Researcher: What is the starting design, and how does it sit on its target?

The target is TusC, a sulfur relay complex component from Succinivibrio: MILIVISTSPLKSGVYIQGIEAALNIAESESESVTVFLDSEFSLSVNEETKGDEHVKRLKQLFLLDIDVYSDRPLCLDNISCLSRKELQKNADKEVVF

The binder is a nanobody: EVQLVESGGGLVQPGGSLRLSCAASGVTFSTATPGWFRQAPGKGREFVATHRWKLNRDRTNYADSVKGRFTISRDNAGNSVYLQMNSLRAEDTAVYYCLFFERNYGGTGGSYDYWGQGTQVTVSS

A model of the two together, with the target as the first chain:
Amino acid sequence: MILIVISTSPLKSGVYIQGIEAALNIAESESESVTVFLDSEFSLSVNEETKGDEHVKRLKQLFLLDIDVYSDRPLCLDNISCLSRKELQKNADKEVVF
Amino acid sequence: EVQLVESGGGLVQPGGSLRLSCAASGVTFSTATPGWFRQAPGKGREFVATHRWKLNRDRTNYADSVKGRFTISRDNAGNSVYLQMNSLRAEDTAVYYCLFFERNYGGTGGSYDYWGQGTQVTVSS
């Protein structure tokens, strides 16, 4: 399993887009499984005030490809559970941070 | 030109059932991923269901709020996508949108979705 961590603020840069695109590309290849973990400034940016914002719209694309998504904190979105990064790392062959 | 036409919405009592249909044209069903989103008054569009086929695997994903009650299916020969909705609740009241999601190589964020016009589902006694 490849673990994609998305940590950067969508207000500071577009780096989170590269993380989402990497996860989508891995899922489409079917050569490897992928899990996404939302962390730090990115997960803080997902709340009731931002639920209609571009970064949240892009995030929801992961559900269309049945990609498992976890977060370091409770979010206002369906299908995202809390789990520790350490717990996810137990099953990760590789981790890439964005 | 991609065209998506939803049908099957309506008024239904709590506990009832509806079956939504989405007729698609201009879409390559073997490469595009169909799904359903919904939008309740005053809310953003919310993921409902997706049906992904790739190689030897047929995968579905559902919003937690609809698991066990809704079933997505597709008919590639007829270019149609369906959403069977059972045990309907008042909170399922929304406009339901069919969409197709397709990825393009060669660009940053090289993906796009095409949406239908939506069909109203109202769950009320």

Modeller: Every structure and outcome here is computed, not measured. Numbering runs sequentially along each chain. The binder's F37, F47, T50, L99 and F101 gather around the target's helical L64. In CDR3, R103 forms salt bridges with target E21 and E28, while in CDR2, R52 pairs with target E30. The best design so far is the parent for each step.

Researcher: How do T50S and F101H affect binding?

Modeller: Predicted binding weakens, and no reliable pose emerges. T50 in CDR2 rested against target L64 and hydrogen-bonded to its backbone, while F101 covered target L24, Q61, L64 and L65. Serine lacks threonine's methyl and histidine is more polar than phenylalanine, so either could suit this leucine patch less well. The parent stays.

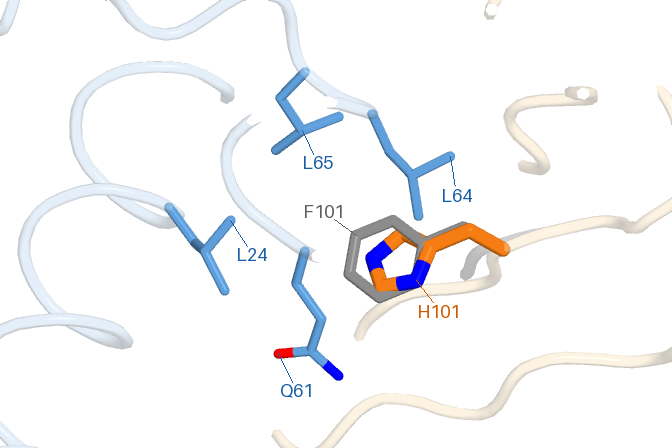
F101H near target L24, Q61, L64 and L65, with the old side chain gray, the new one orange and target residues blue. Dashes in these pictures mark polar contacts in a single prediction; some don't hold up in repeat predictions, and the text doesn't count them.

Researcher: Would F101M with G109E be a step backward?

Modeller: Yes, a large one in the prediction, leaving the pose uncertain. Methionine replaces the ring on the leucine patch, and glutamate replaces a CDR3 glycine that grazed target E21. Neither can be blamed separately, and both are dropped.

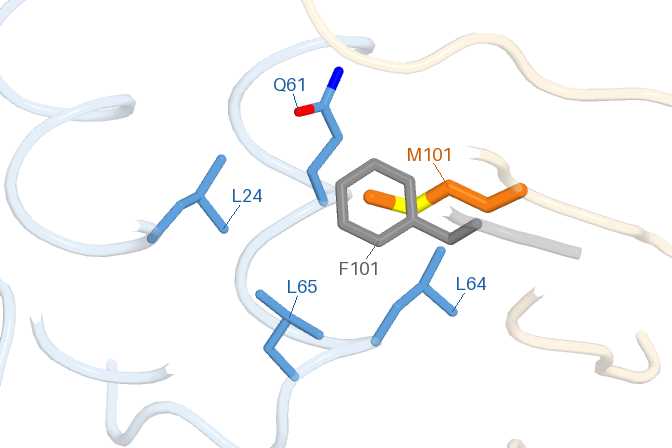
F101M beside target L24, Q61, L64 and L65.

Researcher: What's the verdict on W53R, F101M and S111A?

Modeller: Unfavorable: much weaker predicted binding, with no settled pose. W53 in CDR2 had no lasting contact, and S111 in CDR3 only brushed target E21 and Q61. F101M recurs, but with different companions, so the cause is open. The parent stays.

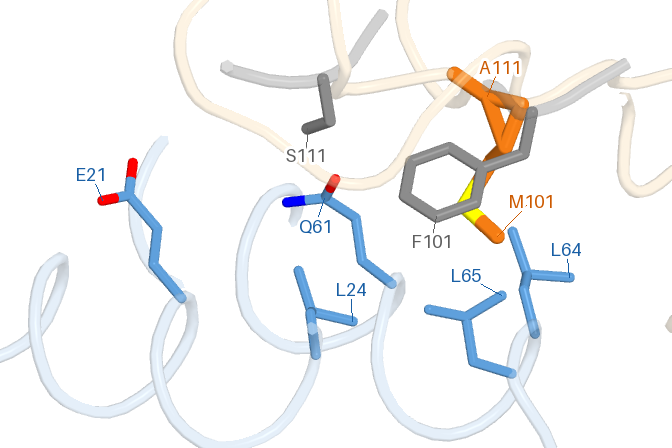
F101M and S111A with target E21, L24, Q61, L64 and L65.

Researcher: What do L55S and L99K do?

Modeller: Predicted binding falls sharply, and the binder cannot be placed reliably. L55 in CDR2 lay against target E30, and L99 against target L64. Burying lysine's charge beside a leucine is plausibly costly, though the serine may contribute. Neither is kept.

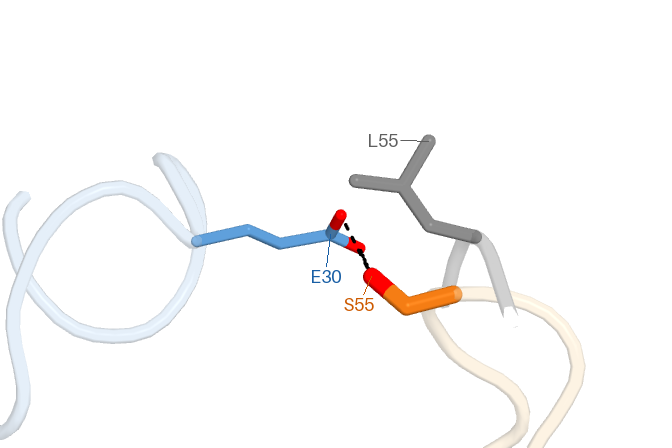
L55S beside target E30.

Researcher: Would L55G with T108G set the binder back?

Modeller: No, the prediction is more like standing still. Position 55 lets go of target E30, position 108 in CDR3 holds no steady contact before or after, and binder F37 loses touch with target L64. The leucine at 55 seems dispensable, but the parent stays.

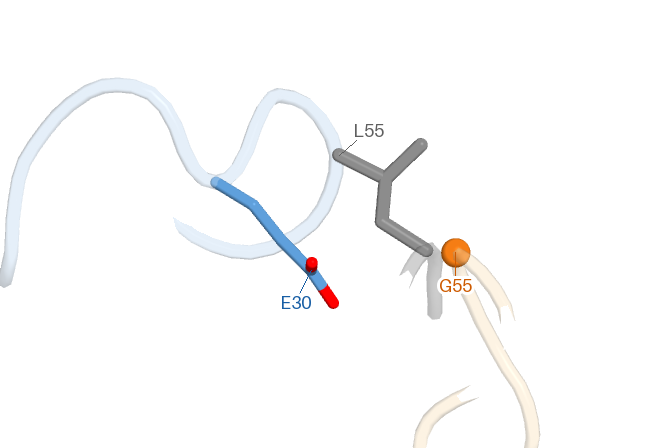
L55G beside target E30.

Researcher: And the verdict on R52Y with G109E?

Modeller: Favorable: stronger predicted binding, making this the parent. Position 52 gives up its salt bridge to target E30 and its bond to the A27 backbone, and the tyrosine lies against target L65 and D66. E109's backbone bonds to target R58. Binder S111 gains hydrogen bonds to target E21, and binder N61 switches from the target's F63 backbone to D66, while some framework bonds to target D78 and N79 disappear. The mutations share the credit.

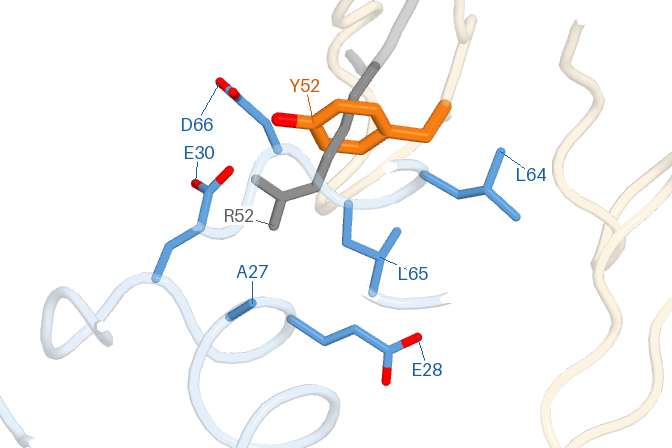
R52Y among target A27, E28, E30, L65 and D66.

Researcher: How does binding respond to W53R with S111A?

Modeller: It drops steeply in the prediction, with no dependable pose. W53 had no steady contact, but S111 now bonds to target E21 through its hydroxyl, and to target E21, R58 and Q61 through its backbone. Alanine removes that hydroxyl, a plausible cause. The parent stays.

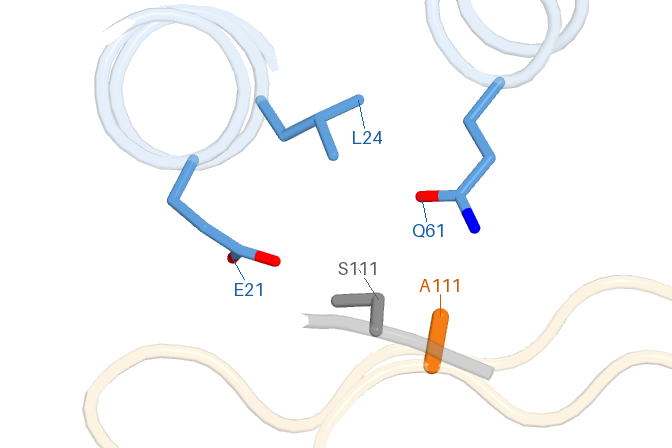
S111A near target E21, L24 and Q61.

Researcher: Would F101M with S111A be a step backward?

Modeller: Yes, predicted binding is far worse and the pose unresolved. The leucine patch loses its aromatic partner, and target E21 again loses the serine hydroxyl. Both mutations are dropped.

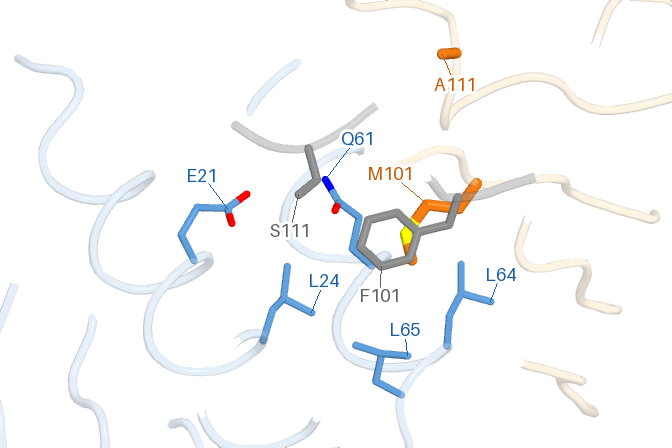
F101M and S111A with target E21, L24, Q61, L64 and L65.

Researcher: What's the verdict on T108G with S111A?

Modeller: Strongly unfavorable in the model, with no clear placement. T108 only skimmed target I17, so suspicion falls mainly on S111A, although glycine could also loosen the loop. The parent stays.

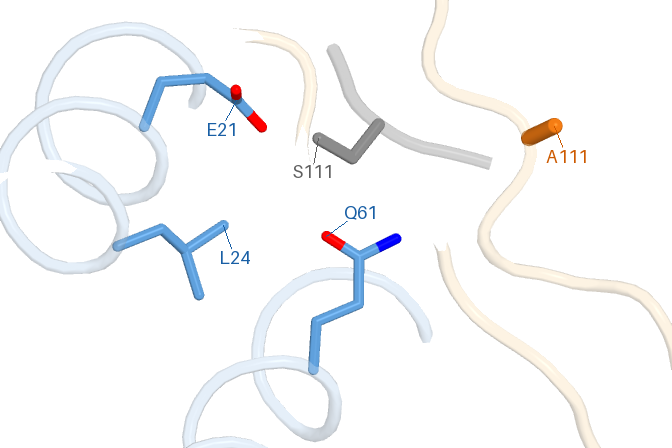
S111A overlaid on the parent's pose, near target E21, L24 and Q61.

Researcher: How do W53R, G107S and S111A affect binding?

Modeller: Predicted binding goes down a long way, and the pose is uncertain. Neither W53 nor G107 in CDR3 held the target steadily, so S111 is the only established contact altered. None is kept.

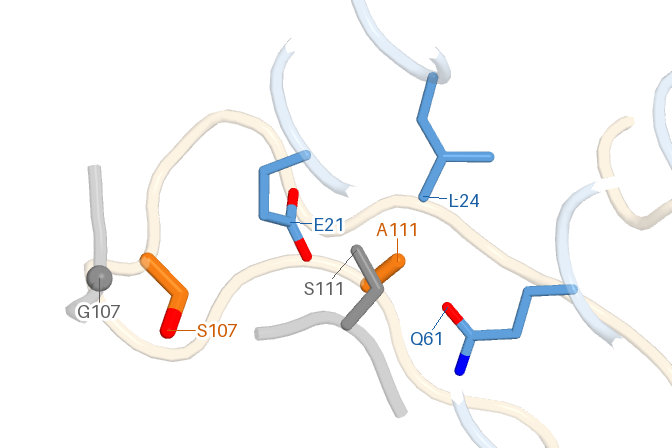
S111A and G107S with target E21, L24 and Q61.

Researcher: Would L55G, T108G and S111A lose ground?

Modeller: Yes, a great deal in the prediction, with no trustworthy pose. L55 touched target E30, and T108 grazed target I17. Those glycine mutations were neutral together on the earlier parent, which again suggests S111A. The parent stays.

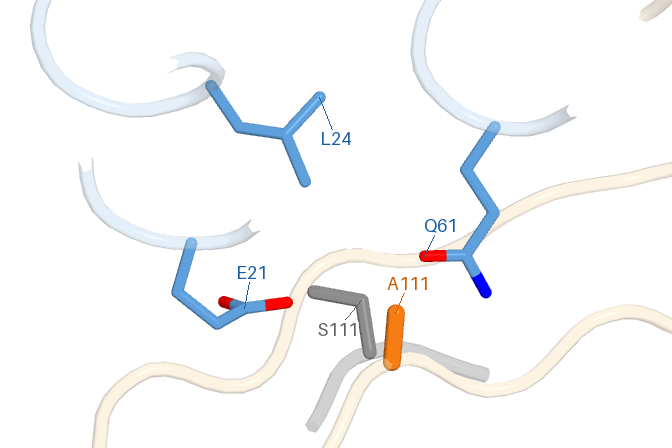
S111A overlaid on the parent's pose, near target E21, L24 and Q61.

Researcher: What's the verdict on W53R with F101M?

Modeller: Favorable: predicted binding strengthens, giving a new parent. M101 keeps phenylalanine's contacts with target L24, Q61, L64 and L65, and binder T33 in CDR1 now reaches target L64. R53 makes no steady contact, so the gain is only partly explained. Each mutation fared badly with S111A on the same parent, strengthening the case for serine.

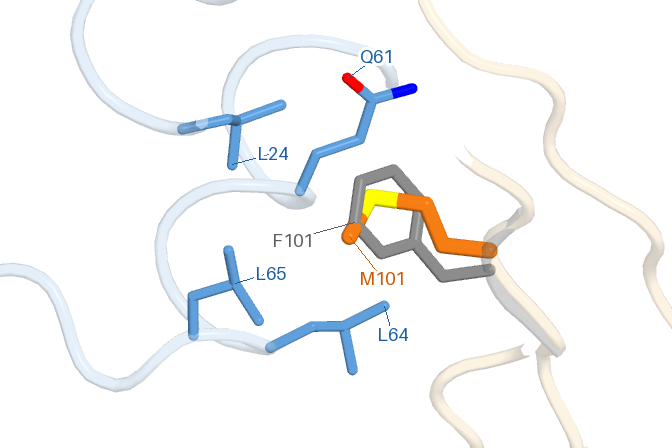
F101M against target L24, Q61, L64 and L65.

Researcher: What happens to binding with M101N and T108E?

Modeller: The prediction worsens greatly, and no firm pose remains. Asparagine puts a short polar group among the target's leucines, and glutamate adds charge where T108 brushed target I17. Either could be costly, and neither is kept.

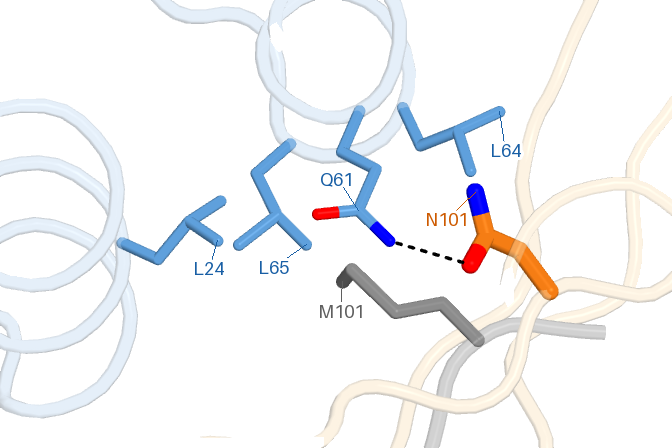
M101N beside target L24, Q61, L64 and L65.

Researcher: Would M101F with E102I be a step backward?

Modeller: No, predicted binding hardly moves. Phenylalanine covers the same target residues as methionine, neighboring position 102 has no steady contact either way, and binder T33 loses target L64. Either hydrophobic side chain seems to serve at 101. The parent stays.

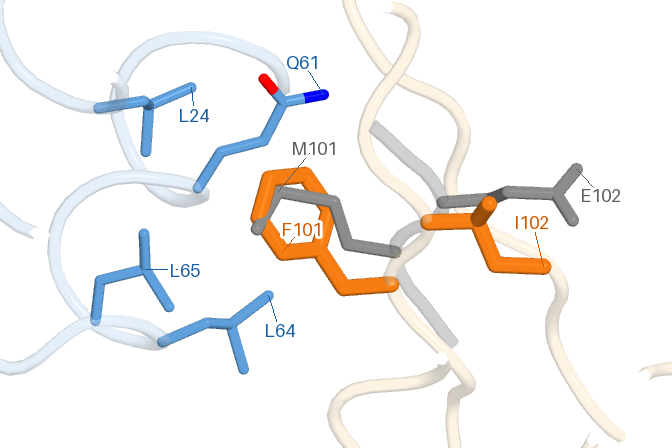
M101F and E102I with target L24, Q61, L64 and L65.

Researcher: What's the verdict on L55N with R103N?

Modeller: Unfavorable: far weaker predicted binding, without a reliable pose. L55 rested on target E30. R103 paired with target E21 and E28, bonded to N25 and lay along L24. Asparagine has neither the charge nor the reach, making R103N the likelier cause. Both are dropped.

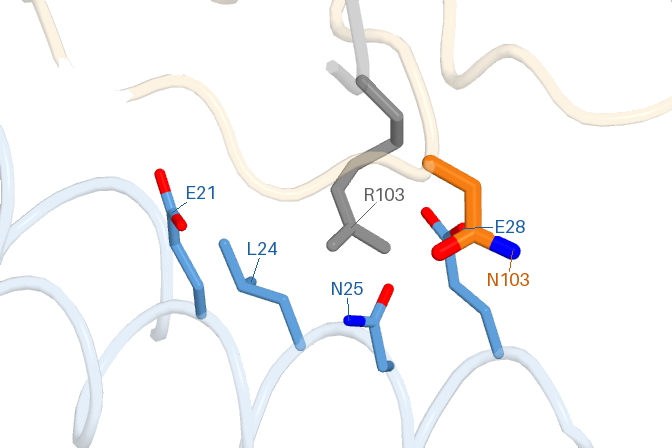
R103N near target E21, L24, N25 and E28.

Researcher: How do K54I, R103K and G110D affect binding?

Modeller: Predicted binding declines sharply, and the pose is in doubt. K54 in CDR2 grazed target A27, and G110 in CDR3 grazed target I17, E21 and R58. Lysine at 103 keeps the charge but lacks arginine's broad hydrogen-bonding head, and aspartate at 110 might repel target E21. These effects cannot be separated, and the parent stays.

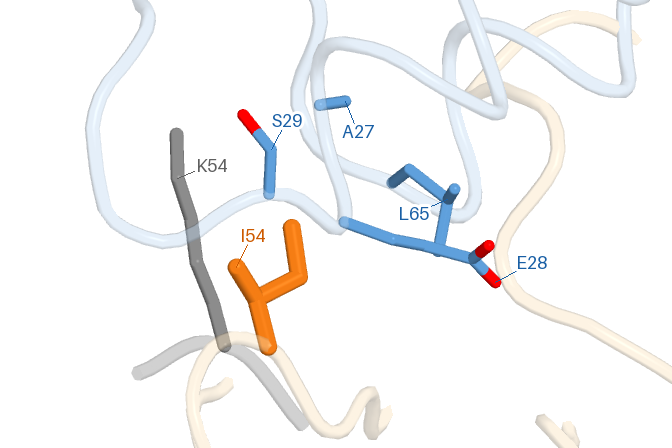
K54I overlaid on the parent's pose, near target A27, E28, S29 and L65.

Researcher: Would L55G with Y105W be a step backward?

Modeller: No, a predicted step forward, and the new parent. Position 55 trades packing on target E30 for a backbone-to-backbone bond with E28, and binder K54 now bonds to the backbone of target A27, S29 and E32. In CDR3, Y105's bond to target E28 goes, with tryptophan only brushing N25 and E28. Binder N56 also releases target E30. Glycine may let CDR2 settle closer, though it brought no gain alongside T108G earlier.

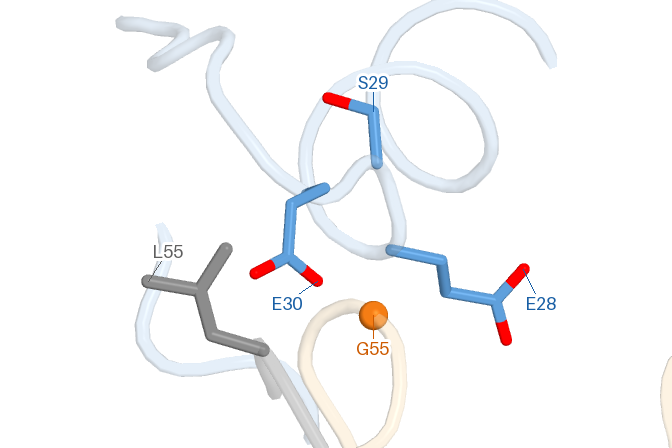
L55G beside target E28, S29 and E30.

Researcher: What's the verdict on Y52D with S111T?

Modeller: Very unfavorable in the prediction, with no settled pose. Y52 lay against target L65 and bonded to D66, which aspartate would probably repel. Threonine keeps a hydroxyl where S111 bonded to target E21, but its methyl may crowd the site. Neither is kept.

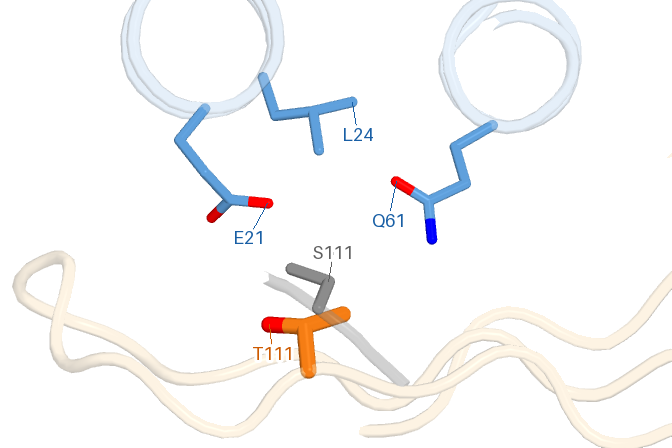
S111T overlaid on the parent's pose, near target E21, L24 and Q61.

Researcher: How do S30G, E109G and G110R affect binding?

Modeller: Predicted binding improves, and all are kept. Binder position 30 in CDR1 has no steady contact in either form. Position 109 loses its backbone bond to target R58, and binder S111 its bond to target Q61. R110 packs against target I17, which glycine only grazed, despite lying near the like charge of target R58. That packing may help, but the contacts don't fully explain the gain.

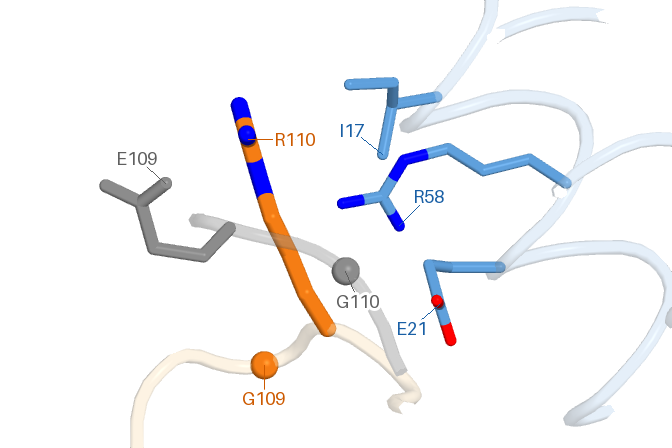
G110R and E109G with target I17, E21 and R58.

Researcher: Which design is best overall?

Modeller: This last one, with a confidently modelled interface and far stronger predicted binding than the start. It carries S30G, R52Y, W53R, L55G, F101M, Y105W and G110R: EVQLVESGGGLVQPGGSLRLSCAASGVTFGTATPGWFRQAPGKGREFVATHYRKGNRDRTNYADSVKGRFTISRDNAGNSVYLQMNSLRAEDTAVYYCLFMERNWGGTGRSYDYWGQGTQVTVSS

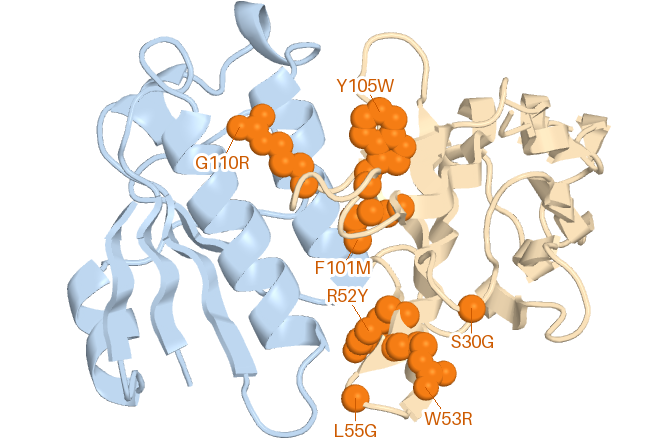
The final complex, with the target pale blue, the binder pale orange and side chains that differ from the start as orange spheres.

Researcher: What does this target want from a binder?

Modeller: The predictions favor hydrophobic cover for target L24, L64 and L65, from methionine or phenylalanine at binder position 101, supported by L99, F37 and T50. They favor arginine at 103 for target E21 and E28, and serine at 111 for target E21. In CDR2 they favor tyrosine at 52 against target L65 and D66, with K54 and G55 meeting the target's backbone. Arginine at 110 fits against target I17.

They disfavor polar or charged replacements at 99 and 101, aspartate near the target's acidic residues, and replacing R103 or S111, even conservatively. Because mutations always came in groups, each single-position preference remains an inference.